The surface at issue on the Smg homolog from Neisseriaceae consists of a short strand, the loops on either side of it and parts of nearby helices.

Target sequence: MAEVIAFLIEQYQDFEACPPPDDLGRILEDVGFDEAQIHNALMLLGVLSDSEGSTVHAYRSDALRIYTAEEADVLPSDVMGLLHFLQAEGAVNGEQREFVIHALLHMPPEEITVDMAKVLTLLVLWAHKSELPVLIGDELMMALHGKAVMH

Starting sequence of the 78-residue minibinder: GLTLEELLELIREQLEAQLGGNEEVYDQILERVKDAAKANKDKDDDYLTVEPFEVTDSNGNKTQSPPIEIILRPPPPQ

The two are predicted to dock like this:
Amino acid sequence: MAEVIAFLIEQYQDFEACPPPDDLGRILEDVGFDEAQIHNALMLLGVLSDSEGSTVHAYRSDALRIYTAEEADVLPSDVMGLLHFLQAEGAVNGEQREFVIHALLHMPPEEITVDMAKVLTLLVLWAHKSELPVLIGDELMMALHGKAVMH
Amino acid sequence: GLTLEELLELIREQLEAQLGGNEEVYDQILERVKDAAKANKDKDDDYLTVEPFEVTDSNGNKTQSPPIEIILRPPPPQ
């Protein structure tokens, strides 16, 4: 997953610059990504496309986000802390935070980590053409490099 | 589903994750959540709201709490 996200962010300026899903799927195959990686990445991009013009969840962007029992069973406490920090620093808005939460809730439990949350944050910011505070951007890019450069 | 005690415990864990080691801050927040939950027995709303209030941290500094929203019953998917 992270490797595909790194490729997308490096090759395309933003979500609008990406080819249609069928063409993108072939490009990712030609690069050497496996079917599961491609499928998961295209699903995430589909979620971004569907939510771009609307809010699926109406949490206030300035409110402390209290997770449901079901969410808290899945999300580690350090992930919750990261998302709060990013919101408090103005790096993400409520829609972007809720995208990251939604994406994490649909991953295998062993992949639900602080580093994956950082990678998904980069993805949604890239998709929305959002700017990052310099220090926060460096931290997120380090997480992406760690996940993407796996031997 | 959850009892008041179970709800407060769930929220306490999340406050620790989000606010760090400021136990005096989240104790004050939990008292307001408890008050909101008691008031909700008569309203039976699907969520609780705590409006911003002044909190005092362990160093004696006074700050403003964020607004807090707690979904008790999620809306149906649509």

Every structure and effect on binding described here is a computed estimate, not a measurement. Each mutant was built on the baseline, the best design up to that point, and all changes refer to the binder.

## Mutant 1

Ile11Phe enlarged a residue in the first helix. The starting design had no reliable pose, so no contacts could be assigned to the isoleucine. The change was predicted to be detrimental to binding. The mutant also lacked a pose, leaving the cause unclear.

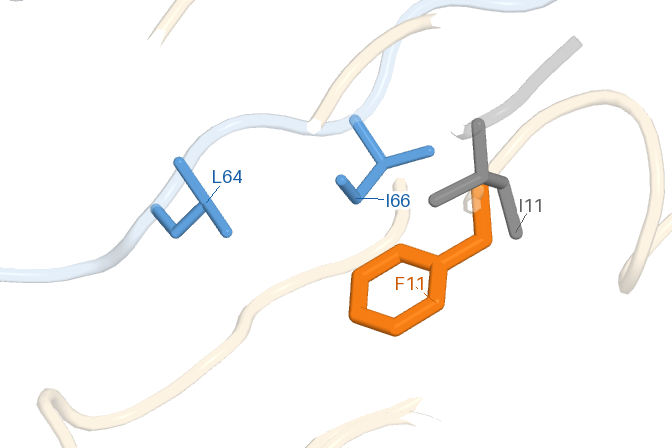
Ile11Phe beside target Leu64 and Ile66, with the old side chain gray, the new one orange and target residues blue. Throughout, dashed lines are the polar contacts of just the one model drawn; some don't hold up in repeat predictions, and the text doesn't count them.

## Mutant 2

Glu51Arg+Pro67Glu+Ile71Val altered two loop residues and one in the fourth strand, none with known contacts. Predicted affinity stayed about the same. No dependable pose emerged, and the baseline stood.

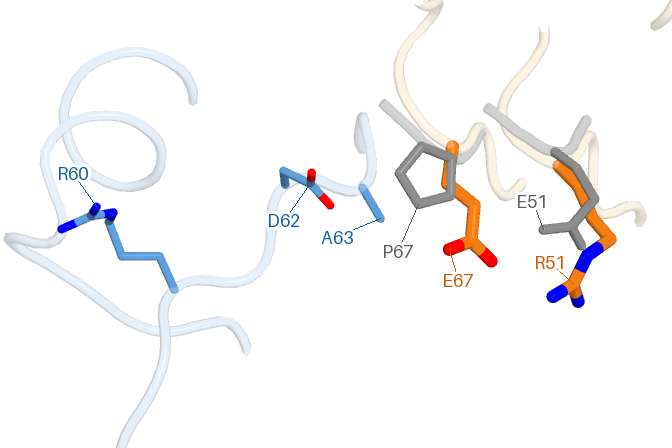
Pro67Glu and Glu51Arg with target Arg60, Asp62 and Ala63.

## Mutant 3

Gln14Leu+Gln18Tyr replaced two first-helix amides, also without assigned partners, with more hydrophobic groups. Binding was expected to decrease. With the pose still uncertain, no contact could explain why.

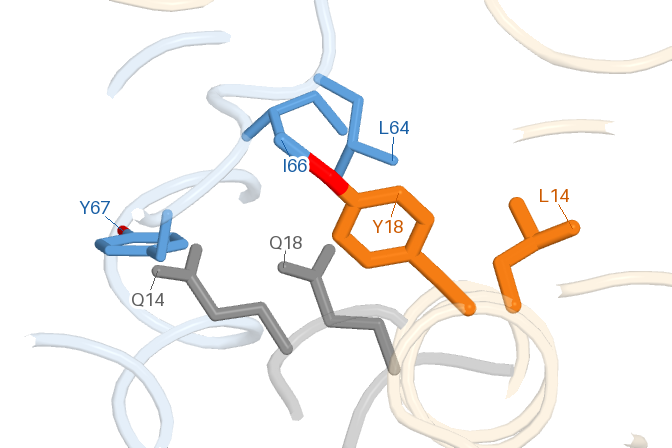
Gln18Tyr and Gln14Leu with target Leu64, Ile66 and Tyr67.

## Mutant 4

Glu69Gln removed a charge from the fourth strand, where the glutamate had no established partner. It rendered the binder more potent in the prediction and became the baseline. A credible pose appeared, with Gln69 lying against target Arg60 and hydrogen-bonding to the backbone of Ala58 and Arg60. An amide can donate hydrogen bonds to carbonyls, which a charged glutamate cannot, and that probably explained the gain.

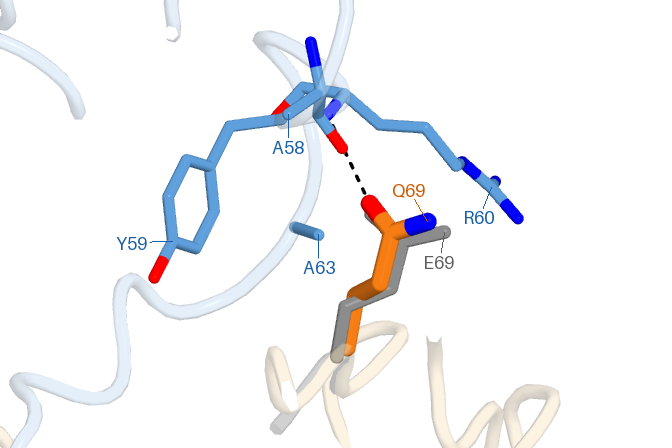
Glu69Gln with target Ala58, Tyr59, Arg60 and Ala63.

## Mutant 5

Ala17Glu+Gln69Glu+Ile71Ala changed three contacts: Ala17 had touched target Ser77, Gln69 had held the backbone of Ala58 and Arg60, and Ile71 had rested on Ala58 and Tyr59. The combination made for a worse predicted binder, with no reliable pose. Undoing the previous change may have been enough, though the other two could have contributed.

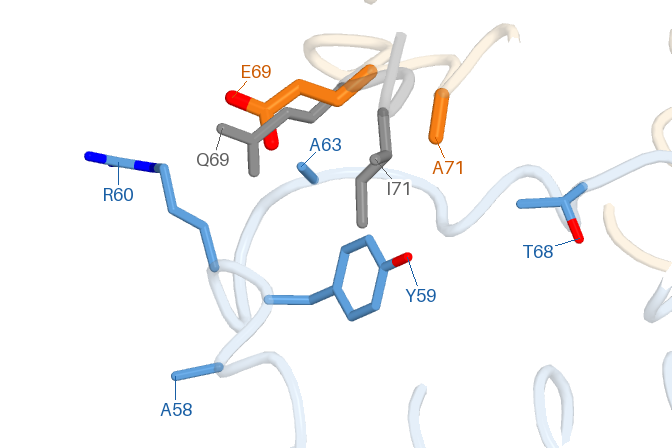
Gln69Glu and Ile71Ala with target Ala58, Tyr59, Arg60 and Thr68.

## Mutant 6

In Gln14Met+Tyr47Arg, the glutamine had packed against target Ile66 and Tyr67 and hydrogen-bonded to the Tyr67 backbone. The first-strand tyrosine had no lasting contact. This mutant was modelled as much the weaker binder, and its pose became uncertain. Methionine's inability to replace the hydrogen bond was a likely cause, but the changes were not separated.

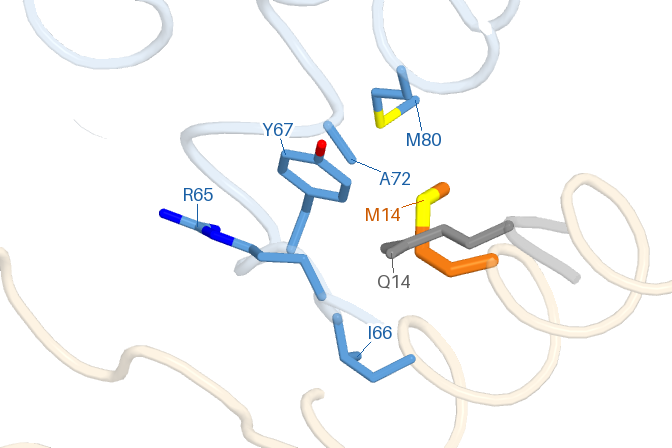
Gln14Met with target Ile66 and Tyr67.

## Mutant 7

Ile11Thr+Gln18Met returned to the first helix. Ile11 had touched target Ile66, while Gln18 had contacted Leu64, Met80 and His84 and hydrogen-bonded to the Arg65 backbone. The pair was predicted to benefit binding and was carried forward.

Thr11 still touched target Ile66, and Met18 gave up the hydrogen bond to lie against Leu64, Tyr67 and His84. Binder Leu15 reached Ile66, and Gln69 formed backbone hydrogen bonds with Leu64 and Ile66, pairing the two proteins' strands. A flexible, nonpolar methionine plausibly suited this patch, although neither change could be credited alone.

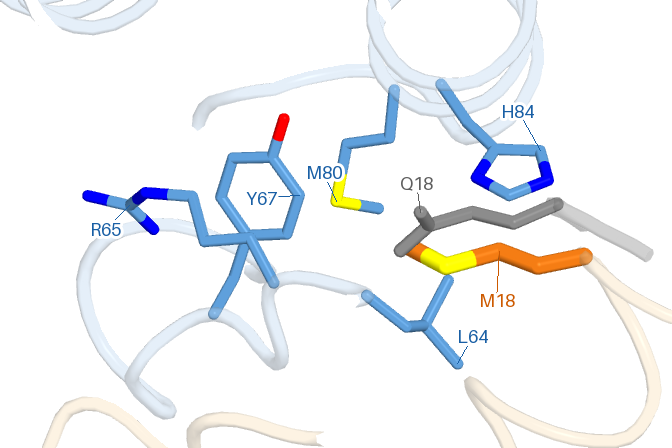
Gln18Met with target Leu64, Tyr67, Met80 and His84.

## Mutant 8

Gln14Glu put a charge on the residue that lay against target Ile66 and Tyr67 and bonded to the latter's backbone. Predicted affinity fell sharply, and no trustworthy pose remained. Since the two side chains are nearly the same shape, the likely cause was the lost hydrogen-bond donor or the cost of burying a carboxylate.

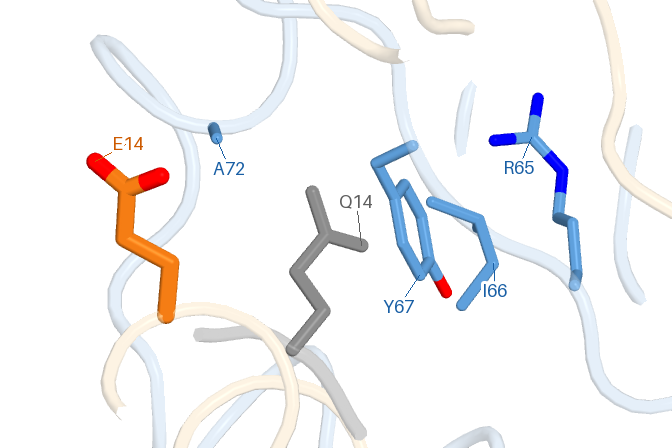
Gln14Glu with target Arg65, Ile66 and Tyr67.

## Mutant 9

Pro67Asp replaced a loop proline that had touched target Arg60, Asp62 and Ala63 and made a backbone hydrogen bond with Leu64. Binding was expected to stay about level, and the baseline was retained. Asp67 kept the Ala63 and Leu64 contacts and formed a salt bridge with Arg60, but binder Glu51 lost its own bridge to that arginine. One ion pair apparently just replaced another.

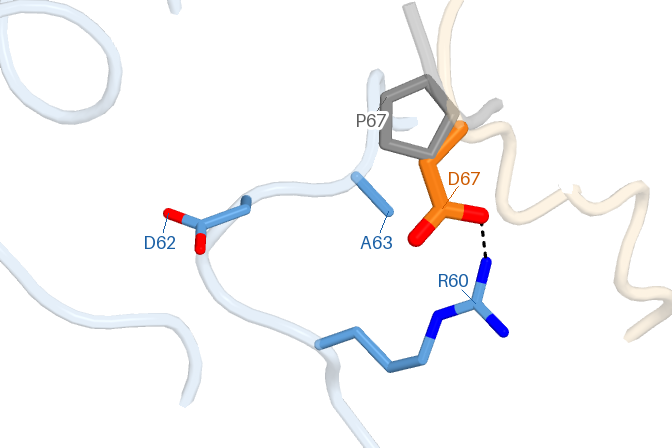
Pro67Asp with target Arg60, Asp62 and Ala63.

## Mutant 10

Ile68Ser shrank a fourth-strand residue that had rested on target Leu64. In the model, it rendered the binder far less potent and left no reliable pose. A small polar serine presumably could not cover the leucine as isoleucine had.

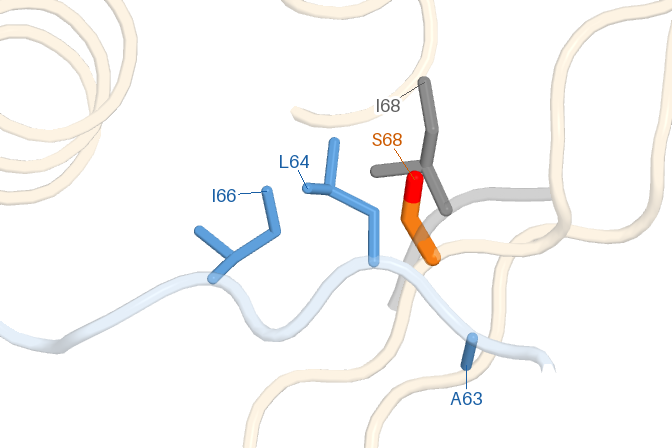
Ile68Ser with target Ala63, Leu64 and Ile66.

## Mutant 11

Ala17Ile enlarged a first-helix residue that had no consistent target contact in the current baseline. It made for a far better predicted binder and was adopted. Ile17 packed against Ser77 in a target helix, and binder Leu15 gained contact with Leu64. The larger hydrophobic group probably bridged a gap and helped seat the binder's helix.

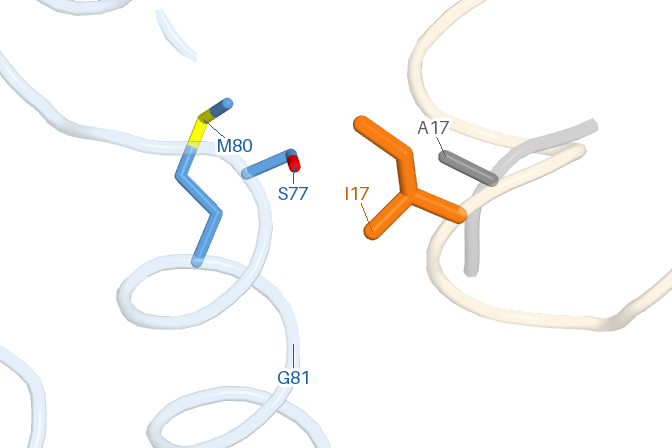
Ala17Ile with target Ser77, Met80 and Gly81.

## Mutant 12

In Leu10Glu+Gln14Phe+Arg73Lys, Leu10 had touched target Ala69, Gln14 had held its place at Ile66 and Tyr67, and the loop residue Arg73 had grazed Thr68. This mutant was computed to be far weaker and had no dependable pose. Losing the Gln14 amide again was a plausible cause, as was a charge beside target Ala69.

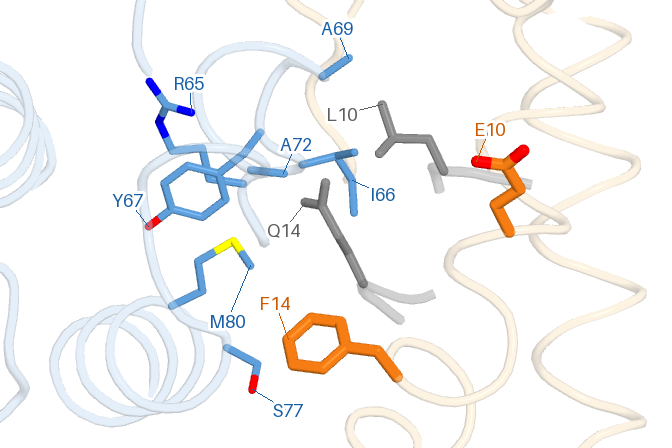
Gln14Phe and Leu10Glu with target Ile66, Tyr67 and Ala69.

## Mutant 13

Glu16Arg+Glu24Ala+Thr49Ile lay largely outside the interface. The glutamates, in the first and second helices, had no steady partners, and first-strand Thr49 only brushed target Arg60. The set was predicted to benefit binding and became the baseline.

The new residues touched no more than the old ones. At the binder's tail, however, Pro77 met target Gly53, while Gln78 lay against His57 and made a backbone hydrogen bond with Ser54. The contacts did not reveal how the changes brought this about.

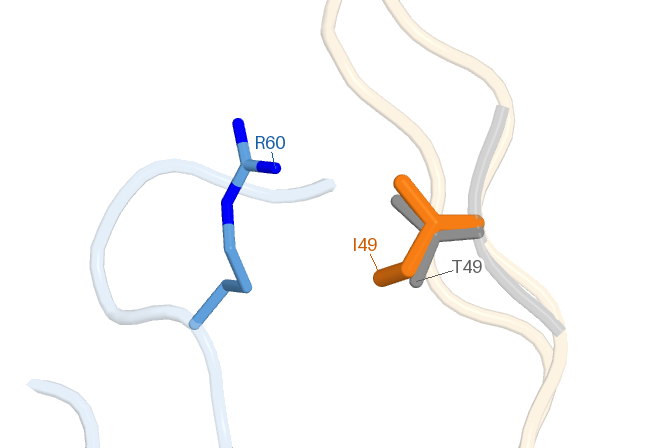
Thr49Ile with target Arg60.

## Mutant 14

Ile70Ala trimmed a fourth-strand side chain that had packed against target Ile66. Predicted affinity dropped steeply. Ala70 still touched Ile66 and binder Leu10 picked up Thr68, but binder Leu2, Ile68 and Ile71 lost contact with target Ala69, Leu64 and Arg65, respectively. The isoleucine's bulk seemed to support packing well beyond its own position.

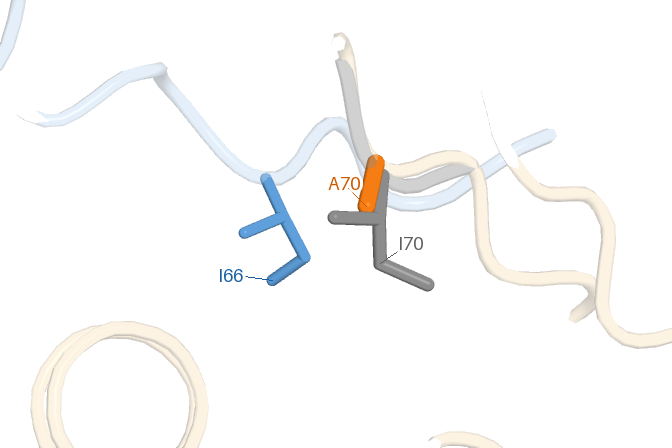
Ile70Ala with target Ile66.

## Mutant 15

Tyr47Val+Ile68Phe replaced a tyrosine that had skimmed target Ala58 and the isoleucine on Leu64. Binding was expected to decrease greatly. Val47 had no steady contact. Phe68 reached both Leu64 and Ile66, and binder Met18 gained a hydrogen bond with His84, but binder Leu2, Thr11 and Leu15 came away from Ala69, Ile66 and Leu64, respectively. The ring may have crowded the helix, though Tyr47Val could share the blame.

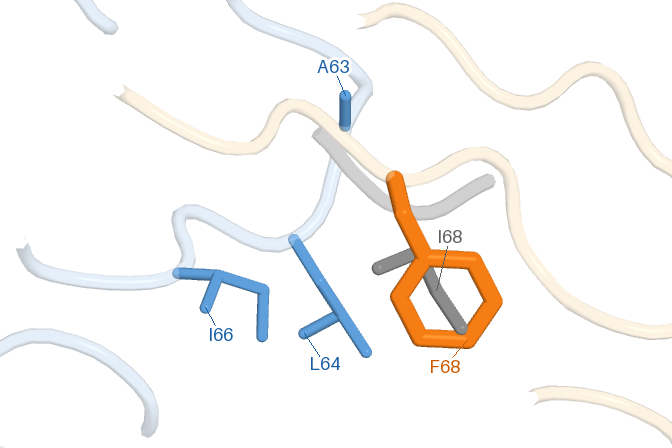
Ile68Phe with target Ala63, Leu64 and Ile66.

## Mutant 16

Ile71Pro altered a strand residue that had contacted target Tyr59, Arg65 and Thr68 and shared a backbone hydrogen bond with Ile66. The prediction rendered the binder less potent. Pro71 touched Ile66 and Thr68 but, lacking a backbone NH, lost the hydrogen bond. Despite new contacts elsewhere, the binder's tail also let go of target Gly53, Ser54 and Ala58. Disrupted strand pairing was the likely cause.

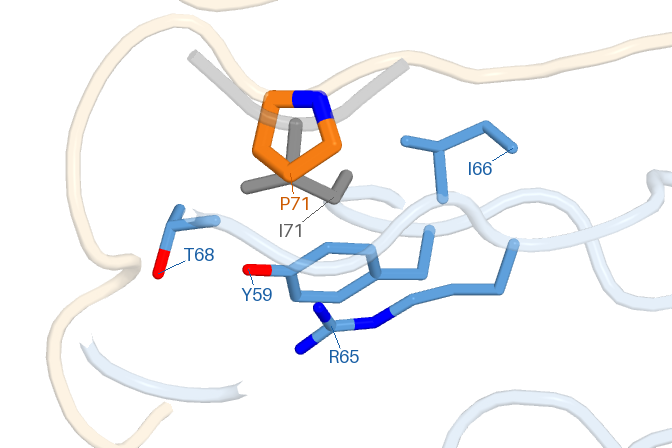
Ile71Pro with target Tyr59, Arg65, Ile66 and Thr68.

## Mutant 17

In Ile17Glu+Met18Gln+Ile70Val, Ile17 had touched target Ser77, Met18 had covered Leu64, Tyr67 and His84, and Ile70 had rested on Ile66. Together they made for a worse predicted binder. Glu17 scarcely reached Ser77, Gln18 kept only Leu64, and Val70 stayed on Ile66. Binder Leu10 gained Thr68, but Leu15, Leu19 and Pro66 all lost target Leu64. Thinner hydrophobic packing probably explained the decline, though no single change was isolated.

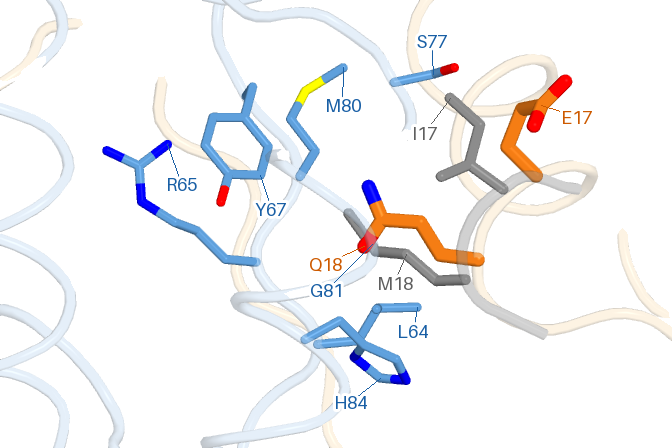
Met18Gln and Ile17Glu with target Leu64, Tyr67, Ser77 and His84.

## The resulting design

Mutant 13 was the best overall, carrying Ile11Thr+Glu16Arg+Ala17Ile+Gln18Met+Glu24Ala+Thr49Ile+Glu69Gln. It had a confidently modelled interface and was predicted to bind far better than the starting design.

Final sequence: GLTLEELLELTREQLRIMLGGNEAVYDQILERVKDAAKANKDKDDDYLIVEPFEVTDSNGNKTQSPPIQIILRPPPPQ

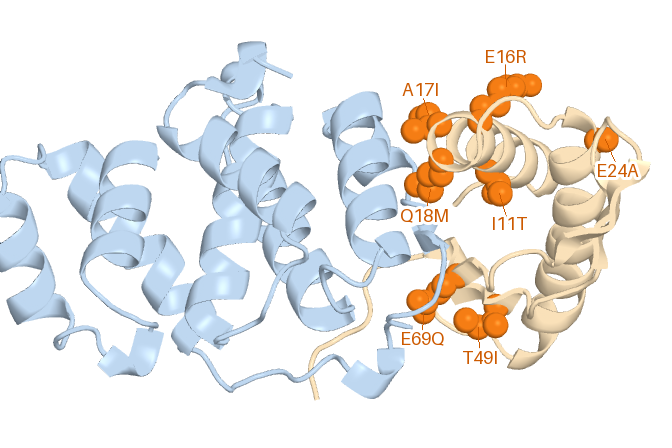
The final complex, with the target pale blue, the binder pale orange and side chains that differ from the start as orange spheres.

## What the target wants

The predictions favored a binder that paired its backbone with the target's Leu64–Ile66 strand and covered those two side chains with aliphatic groups. Isoleucines at binder positions 68, 70 and 71 carried the strand side of the interface. On the helix, the predictions favored isoleucine at 17 against target Ser77, and Met18 together with Thr11, supported by Leu15 and Leu19 on target Leu64.

Two neutral amides completed the core: binder Gln14 at the backbone of target Tyr67, and Gln69 at that of Ala58 and Arg60. Binder Glu51 supplied a salt bridge to Arg60, and an alternative from position 67 brought no predicted gain.

The models argued against glutamate at binder position 14 or 69, serine at 68, alanine at 70 and proline at 71. Hydrophobic replacements at 14, phenylalanine at 68 and glutamate at 17 also fared poorly, although these were only seen alongside other changes.